# Minibinder interface swaps against a Bacteroidota CoA-binding protein

The target was a CoA-binding protein from Bacteroidota.

Target sequence: MRTPSGETIVVLGASSKPFRYSYAAVKELAGNGYHVVAIGSTSGMIGDVEIFGSMSPDTKAHTATVYLSPGHQDMYERWLTGGNVKRIIFNPGTENIPLRKKLEEAGVEVIWGCTLVMLSTGGF

Starting minibinder: GEETEEEREEREAERIFRAFEKFLRENPGRSAVEVFQEFLERVRHEFKDGMQLFAARFFREYLKNQ

Predicted structure:
């Protein structure tokens, strides 16, 4: 596993609905020993992980993984480009080319990927 | 009746999954992960709704319990 166990992972667009991709991602990340910060518009629990409606501006993470459509990503741009995260994964359907350019200029590693596949194959 | 956003997303995910299965059948001898990643490259900009549900289904059907 490329990302050390115990690192903080932010999930943007977390959902408490079990059939949602972000729900599975939170469960799998926590099961792999990561500290998960789940951010979503609907409050709830995913196992022991609470979903918060907003992110503390002091939040730092190794990786952010995005489950929001591009039109819902603007509110996180300042945090993402502000030196708070080393890497961002844009899951299928979330790719944002203008934001990717800004993130790369800010020194953030950007992946068009699938967090669940990366976890399953050891490439996370 | 009106189709909810959730119903549209589910319908689109079904369409994407059927297209993926067709693509997989056309690529015998390749791993499901390899075919999935190539499929994503081909359709990444074509299907906005349903891509996340499609990817979740792929995970459950092809990767979970491996």
């Amino acid at each position: 596993m490329r990302t050390p166990s115990g690192e903080t992972i932010v999930v943007l667009g977390a959902s408490s609905k079990p059939f949602r991709y972000s729900y599975a991602a939170v469960k799998e990340l926590a099961g792999n020993g990561y500290h998960v910060v789940a951010i979503g518009s609907t409050s709830g629990m995913i196992g022991d992980v609470e979903i918060f409606g907003s992110m503390s501006p002091d939040t730092k993470a190794h990786t952010a993984t995005v489950y929001l459509s591009p039109g819902h990503q603007d509110m996180y741009e300042r945090w993402l480009t502000g030196g708070n995260v080393k890497r961002i994964i844009f899951n299928p359907g979330t790719e944002n080319i203008p934001l990717r350019k800004k993130l790369e200029e800010a020194g953030v590693e950007v992946i068009w990927g699938c967090t669940l596949v990366m976890l399953s194959t050891g490439g996370f | 009746g009106e189709e909810t956003e959730e119903e549209r997303e589910e319908r689109e995910a079904e369409r994407i999954f059927r297209a993926f299965e067709k693509f997989l059948r056309e690529n015998p001898g390749r791993s499901a992960v390899e075919v999935f990643q190539e499929f994503l490259e081909r359709v990444r900009h074509e299907f906005k709704d349903g891509m996340q549900l499609f990817a979740a289904r792929f995970f459950r059907e092809y990767l979970k319990n491996q």

All structures and binding outcomes below were predicted by computation rather than measured.

## The binder near target K17, F19, R20 and Y21

The first candidate combined Q52A and A56K in binder helix 3. Both original residues rested against target Y21, and Q52 also touched target Y67 and hydrogen-bonded to its backbone. Predicted affinity fell sharply, and the starting design remained the current lead. The candidate could not be placed reliably on the target. Removing the glutamine's contacts or bringing a long, charged lysine up to Y21 could each have been responsible.

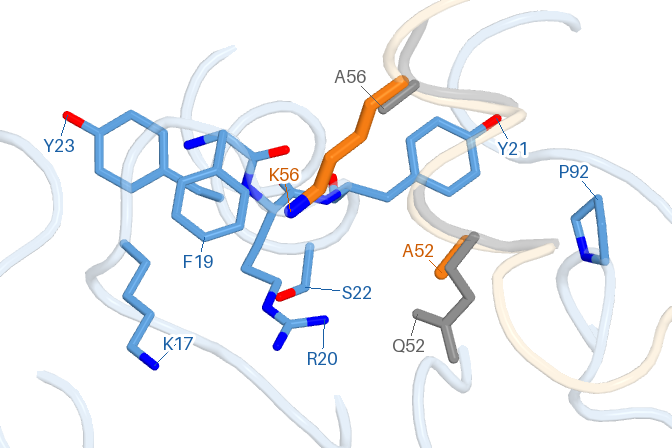
Q52A and A56K laid onto the starting pose near target F19, R20 and Y21, with old side chains in gray, new ones in orange and target residues in blue. In every panel, a dashed line is a polar contact in that particular model; the text goes by what most predictions agree on, which may be fewer bonds.

E9Y replaced a helix 1 glutamate that formed a salt bridge with target R20. This candidate ranked worse and was dropped. The tyrosine found no lasting contact with the target, suggesting that the position contributed through its negative charge.

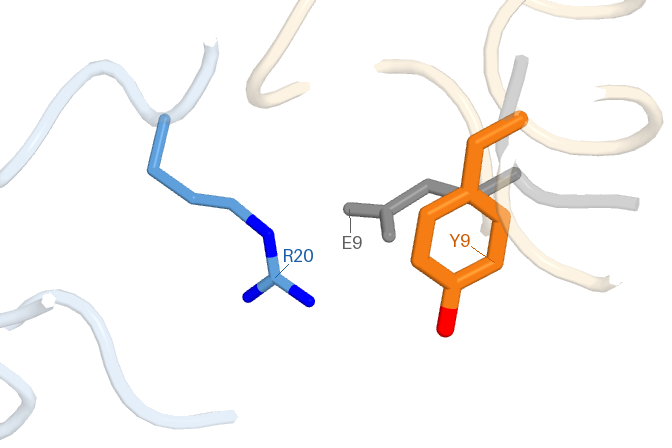
Close-up of E9Y with target R20.

R15E reversed the charge of a helix 1 residue that had no stable target contact. The ranking was essentially unchanged, and the swap was not kept. The glutamate also stayed clear of the target, which probably explained the indifference, although binder Q52 lost its contact with target Y21.

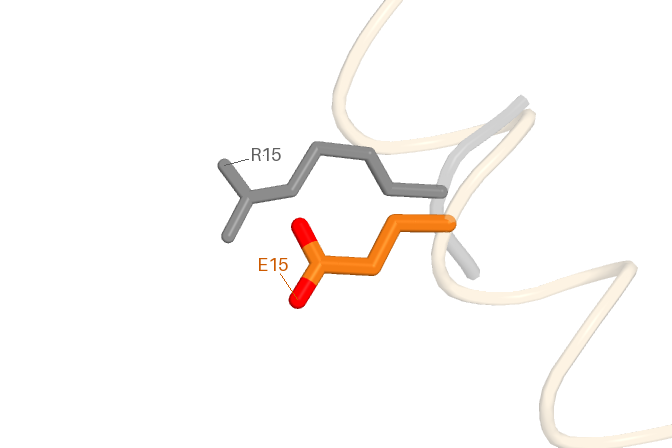
Close-up of R15E, with no target residue near enough to be drawn.

## The patch around target E95 and W112

H45F changed a helix 2 histidine that made no persistent contact with the target. The candidate outperformed the starting design in silico and became the current lead. Its phenyl ring lay against target E95, I97 and W112, so the gain plausibly came from covering nonpolar surface that the more polar histidine had left unused. Elsewhere, binder Q37 reached target V117 and binder F59 reached target A24, while binder Q52 and F58 drew away from target Y21 and V117, respectively.

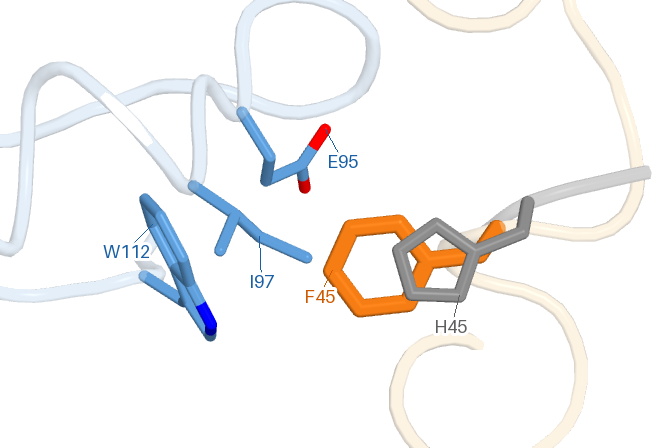
Close-up of H45F with target E95, I97 and W112.

Next door, R44M replaced an arginine that lay along target E95 and W112 and formed a salt bridge with E95. The result was a poorer predicted binder, so the arginine stayed. Methionine touched both target residues but could not pair with the carboxylate, the likely cause of the decline. Binder F45 also lost touch with target W112, as did binder F59 with target A24.

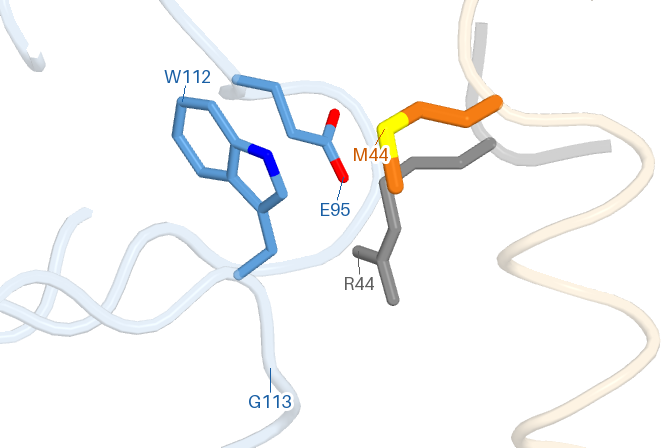
Close-up of R44M with target E95, W112 and G113.

## The surface from target Y21 to T121

A55V and Q66E were tested together. Binder A55, in helix 3, sat against target Y21 and P92, whereas Q66, at the binder's C-terminus, had no regular partner. The pair underperformed the current lead in silico and was discarded. V55 kept the alanine's partners, and E66 made no lasting contact. Binder R44 gained hydrogen bonds to the backbone of target F90, W112 and G113, while binder Q52 lost its packing on target Y67. These mixed changes did not identify which swap was costly.

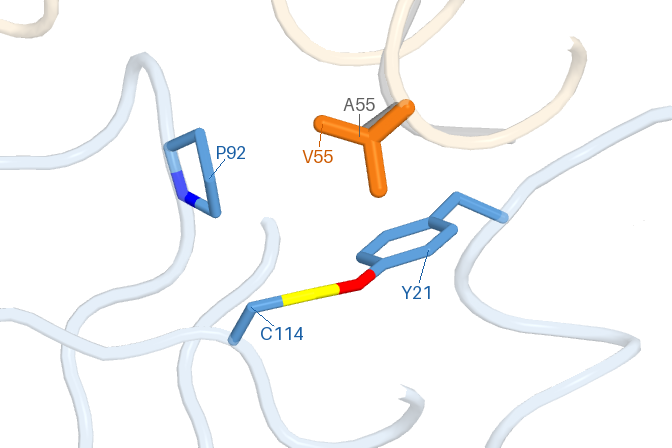
Close-up of A55V with target Y21, P92 and C114.

V33A shortened a helix 2 side chain that only grazed target V117 and T121. Predicted affinity held level, and the current lead was retained. Alanine grazed the same residues, as might be expected at the rim of an interface. Binder R44 again gained backbone hydrogen bonds, here to target F90 and G113, with no net benefit.

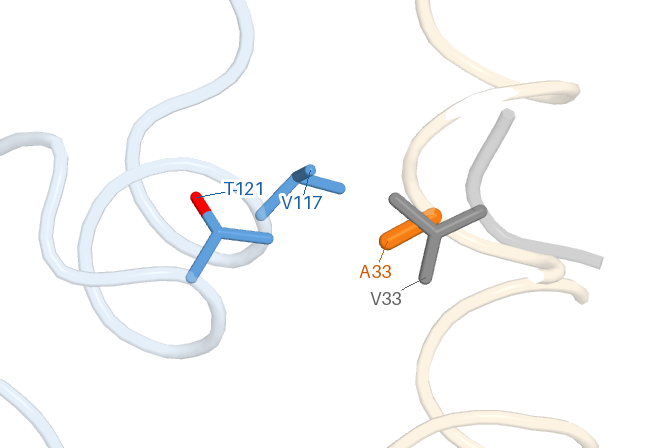
Close-up of V33A with target V117 and T121.

The next candidate paired Q52D with F59Y in helix 3. Binder Q52 touched target Y67 and hydrogen-bonded to its backbone, while binder F59 lay against target A24, E28 and L116. Predicted affinity rose, and both swaps entered the current lead. D52 took new partners, forming a salt bridge with target R20 and a hydrogen bond to the Y21 backbone. Y59 preserved the ring's contacts and added a hydrogen bond to target E28, and binder L53 settled against target F19. Each swap supplied a polar group suited to its neighbor, but their contributions could not be separated.

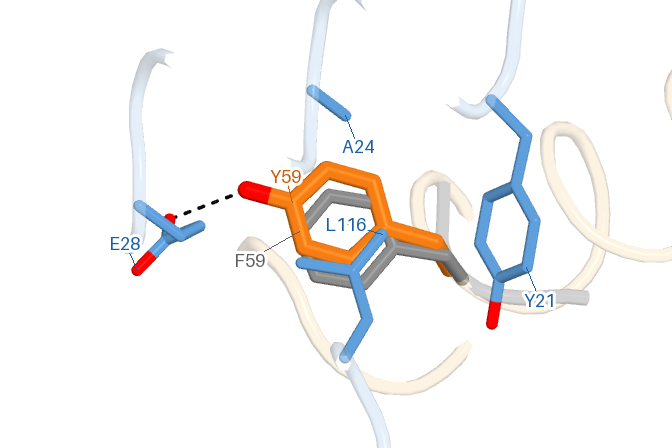
Close-up of F59Y with target Y21, A24, E28 and L116.

Q37I exchanged a helix 2 glutamine that rested on target V117. The candidate ranked about level with the current lead and was not adopted. Isoleucine touched the same valine and nothing more, so a greasier side chain apparently offered little here.

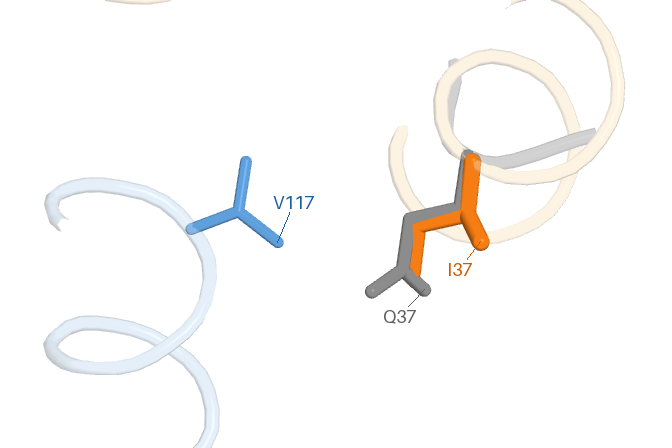
Close-up of Q37I with target V117.

A55V was then tested alone, again replacing the alanine against target Y21 and P92. It ranked better and became the current lead. Valine kept the same partners, and its extra methyl groups probably filled the space between the two rings more fully. Binder L53 lost a contact with target R20. Binder R44 gained hydrogen bonds to the backbone of target F90 and G113, but these had appeared before without an improvement. The contrast with the earlier A55V candidate cast suspicion on Q66E, although the lead had also changed at positions 52 and 59 in between.

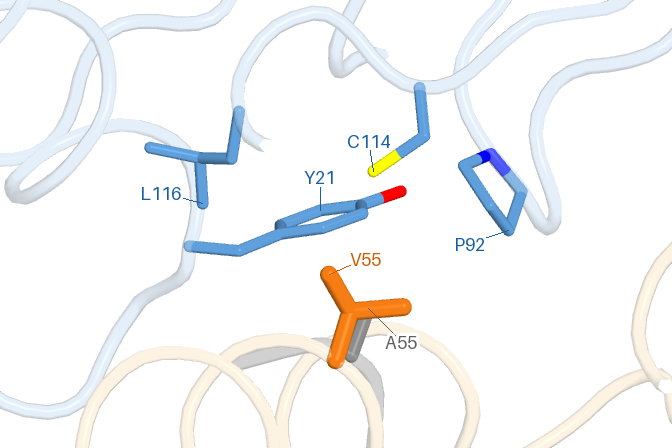
Close-up of A55V with target Y21, P92, C114 and L116.

## Binder side chains facing target W112, E28 and V117

F45M replaced the helix 2 ring, which in the current lead touched target E95 and W112. Predicted affinity barely moved, and phenylalanine was kept. Methionine contacted target E95 and I97 instead, while binder R44 added a hydrogen bond to the target W112 backbone. The site therefore seemed to need a sizeable nonpolar group, though not necessarily an aromatic one.

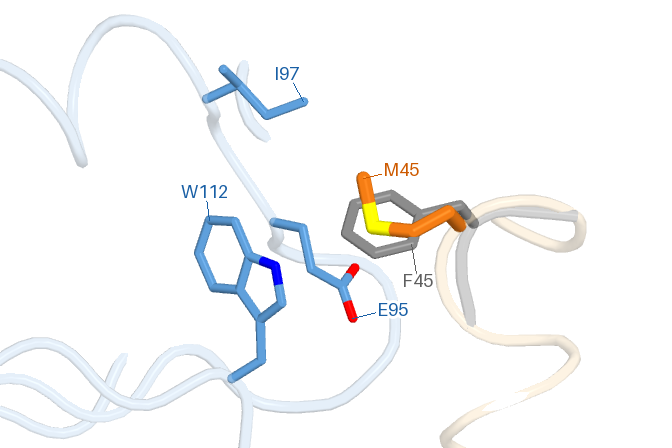
Close-up of F45M with target E95, I97 and W112.

F58Y and Y59F together shifted a hydroxyl group along helix 3 by one position. Binder F58 only brushed target V117, whereas Y59 lay against target A24, E28 and L116 and hydrogen-bonded to E28. The candidate was a far poorer predicted binder and was set aside. F59 kept the packing but lost the hydrogen bond, and Y58 gained nothing. Binder L63 also left target L116, and binder Q66 lost a hydrogen bond that it had by then formed with target S120. The missing bond to E28 was a plausible cause, though a penalty from Y58 could not be excluded.

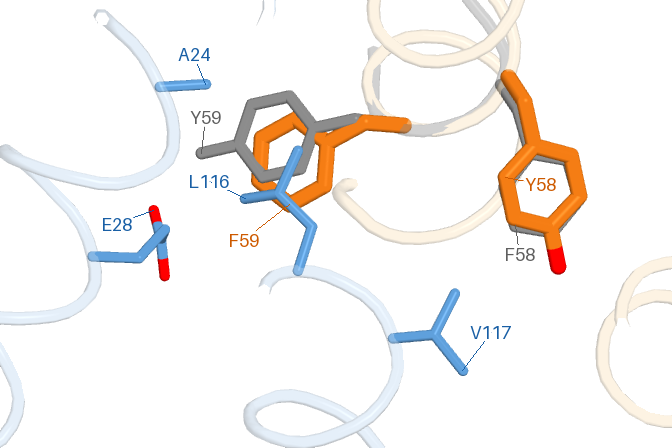
Close-up of Y59F and F58Y with target A24, E28, L116 and V117.

## Helix 3 and the target's F19–Y21 segment

A56W put the largest side chain in place of a small alanine that sat against target Y21. It ranked far worse and was not kept. Tryptophan touched target F19 and Y21 and hydrogen-bonded to the P18 backbone. Those added contacts did not explain the drop, but the bulky ring may have been hard to accommodate so close to the target.

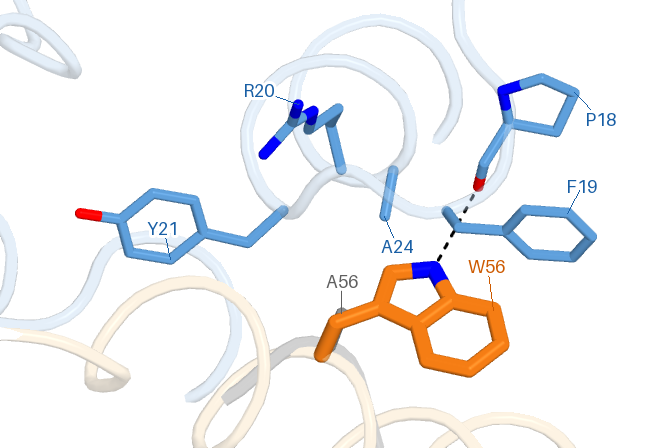
Close-up of A56W with target P18, F19, R20, Y21 and A24.

L53K and Y59E introduced charges at two binder positions. L53 rested on target F19, and Y59 covered target A24, E28 and L116 while hydrogen-bonding to E28. Predicted affinity fell steeply, leaving the current lead in place. K53 scarcely reached F19. E59 retained packing only on L116 and put a negative charge beside E28, and the bond from binder Q66 to target S120 disappeared. Charge repulsion and lost nonpolar contact were both likely contributors.

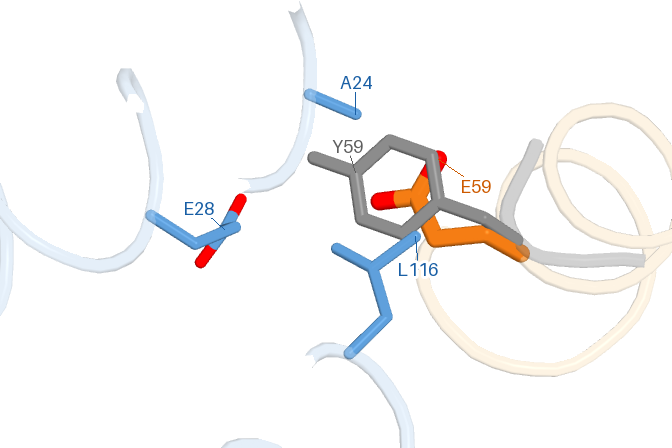
Close-up of Y59E with target A24, E28 and L116.

Another candidate enlarged two helix 3 residues through A56V and L63F. Binder A56 touched target Y21, and binder L63 nestled against target L116, V117 and S120. This pair underperformed badly in silico and was dropped. V56 still touched Y21, but F63 contacted only S120, and binder Q66 again lost its hydrogen bond. The rigid ring may have fitted the leucine's niche poorly, although crowding by the branched valine was also possible.

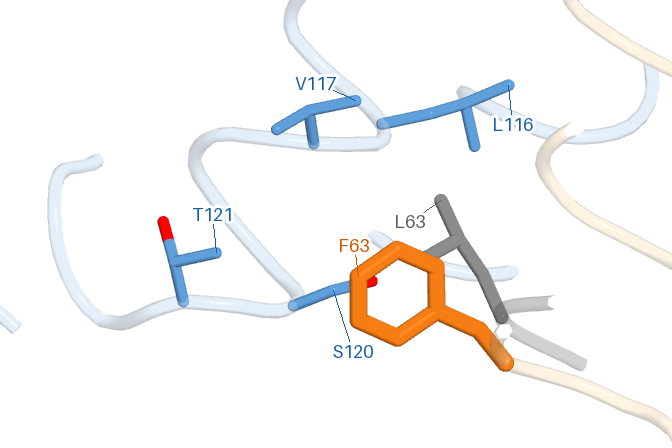
Close-up of L63F with target L116, V117, S120 and T121.

A56N placed a polar amide at the same alanine site against target Y21. The ranking stayed about the same, and alanine was retained. Asparagine kept that contact and hydrogen-bonded to the target F19 backbone, while binder F45 regained target I97. The position evidently had room for a modest side chain, and the new bond may only have repaid the cost of removing water from the amide.

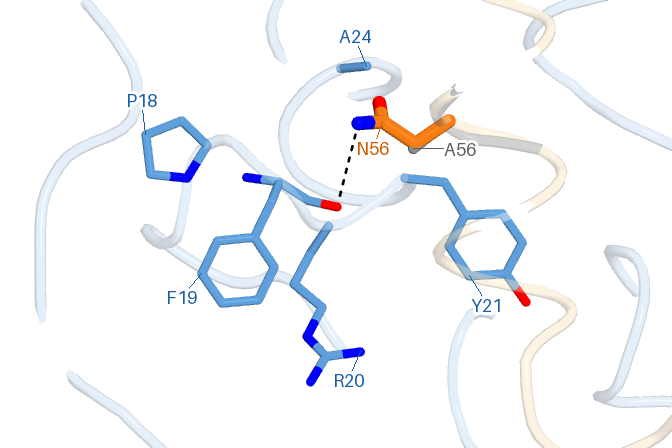
Close-up of A56N with target P18, F19, R20, Y21 and A24.

E9N and D52T neutralized the binder acids that formed salt bridges with target R20. D52 also lay against target R20 and Y21 and hydrogen-bonded to the Y21 backbone. Predicted affinity fell markedly, and neither swap was kept. N9 had no stable contact, and T52 only skimmed target Y21 and P92. Binder M51, A56 and Y59 also lost their packing on target G93, Y21 and E28, respectively. Leaving R20 without its acidic partners probably loosened helix 3, though the share of each swap was unresolved.

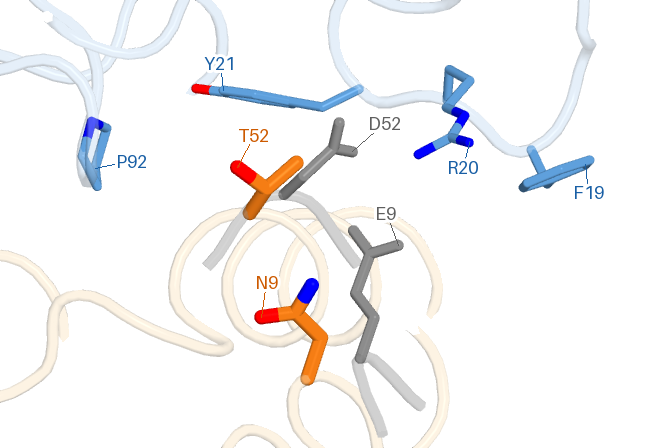
Close-up of D52T and E9N with target F19, R20, Y21 and P92.

## The resulting interface

The best design carried H45F, Q52D, A55V and F59Y. It was a far better predicted binder than the starting design, and its interface was modeled with confidence.

Final minibinder: GEETEEEREEREAERIFRAFEKFLRENPGRSAVEVFQEFLERVRFEFKDGMDLFVARFYREYLKNQ

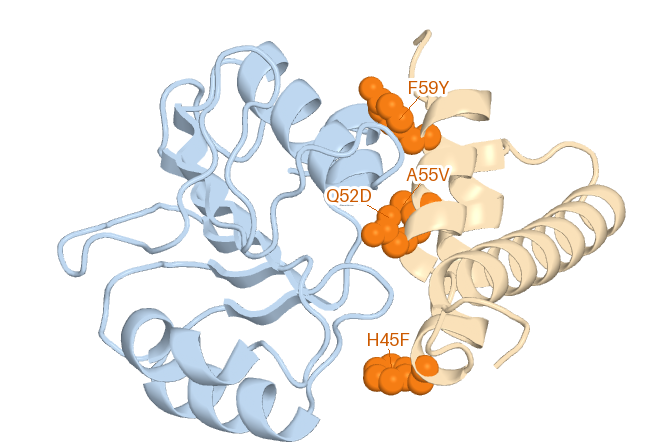
The whole final complex, with the target in pale blue, the binder in pale orange and side chains that differ from the start as orange spheres.

The predictions favored nonpolar packing flanked by matched charges. Target R20 was best served by acids at binder positions 9 and 52, and target E95 by arginine at 44. Position 45 called for a large nonpolar residue near target E95, I97 and W112, either phenylalanine or methionine. Valine at 55 suited target Y21 and P92, and tyrosine at 59 combined packing on target A24 and L116 with a hydrogen bond to E28. Leucines at 53 and 63 covered target F19 and the L116–S120 surface, although the evidence for positions 52, 53, 59 and 63 came only from paired swaps. Binder F36, L40 and M51 added untested packing on target V117, P92 and G93, while positions 15, 33 and 37 tolerated the swaps tried.

The predictions favored keeping position 56 compact, as alanine or asparagine, and argued against tryptophan there or the loss of the salt bridges to target R20 and E95. Less certainly, they also disfavored an acid facing target E28, lysine at 53 or 56, and an aromatic ring at 63.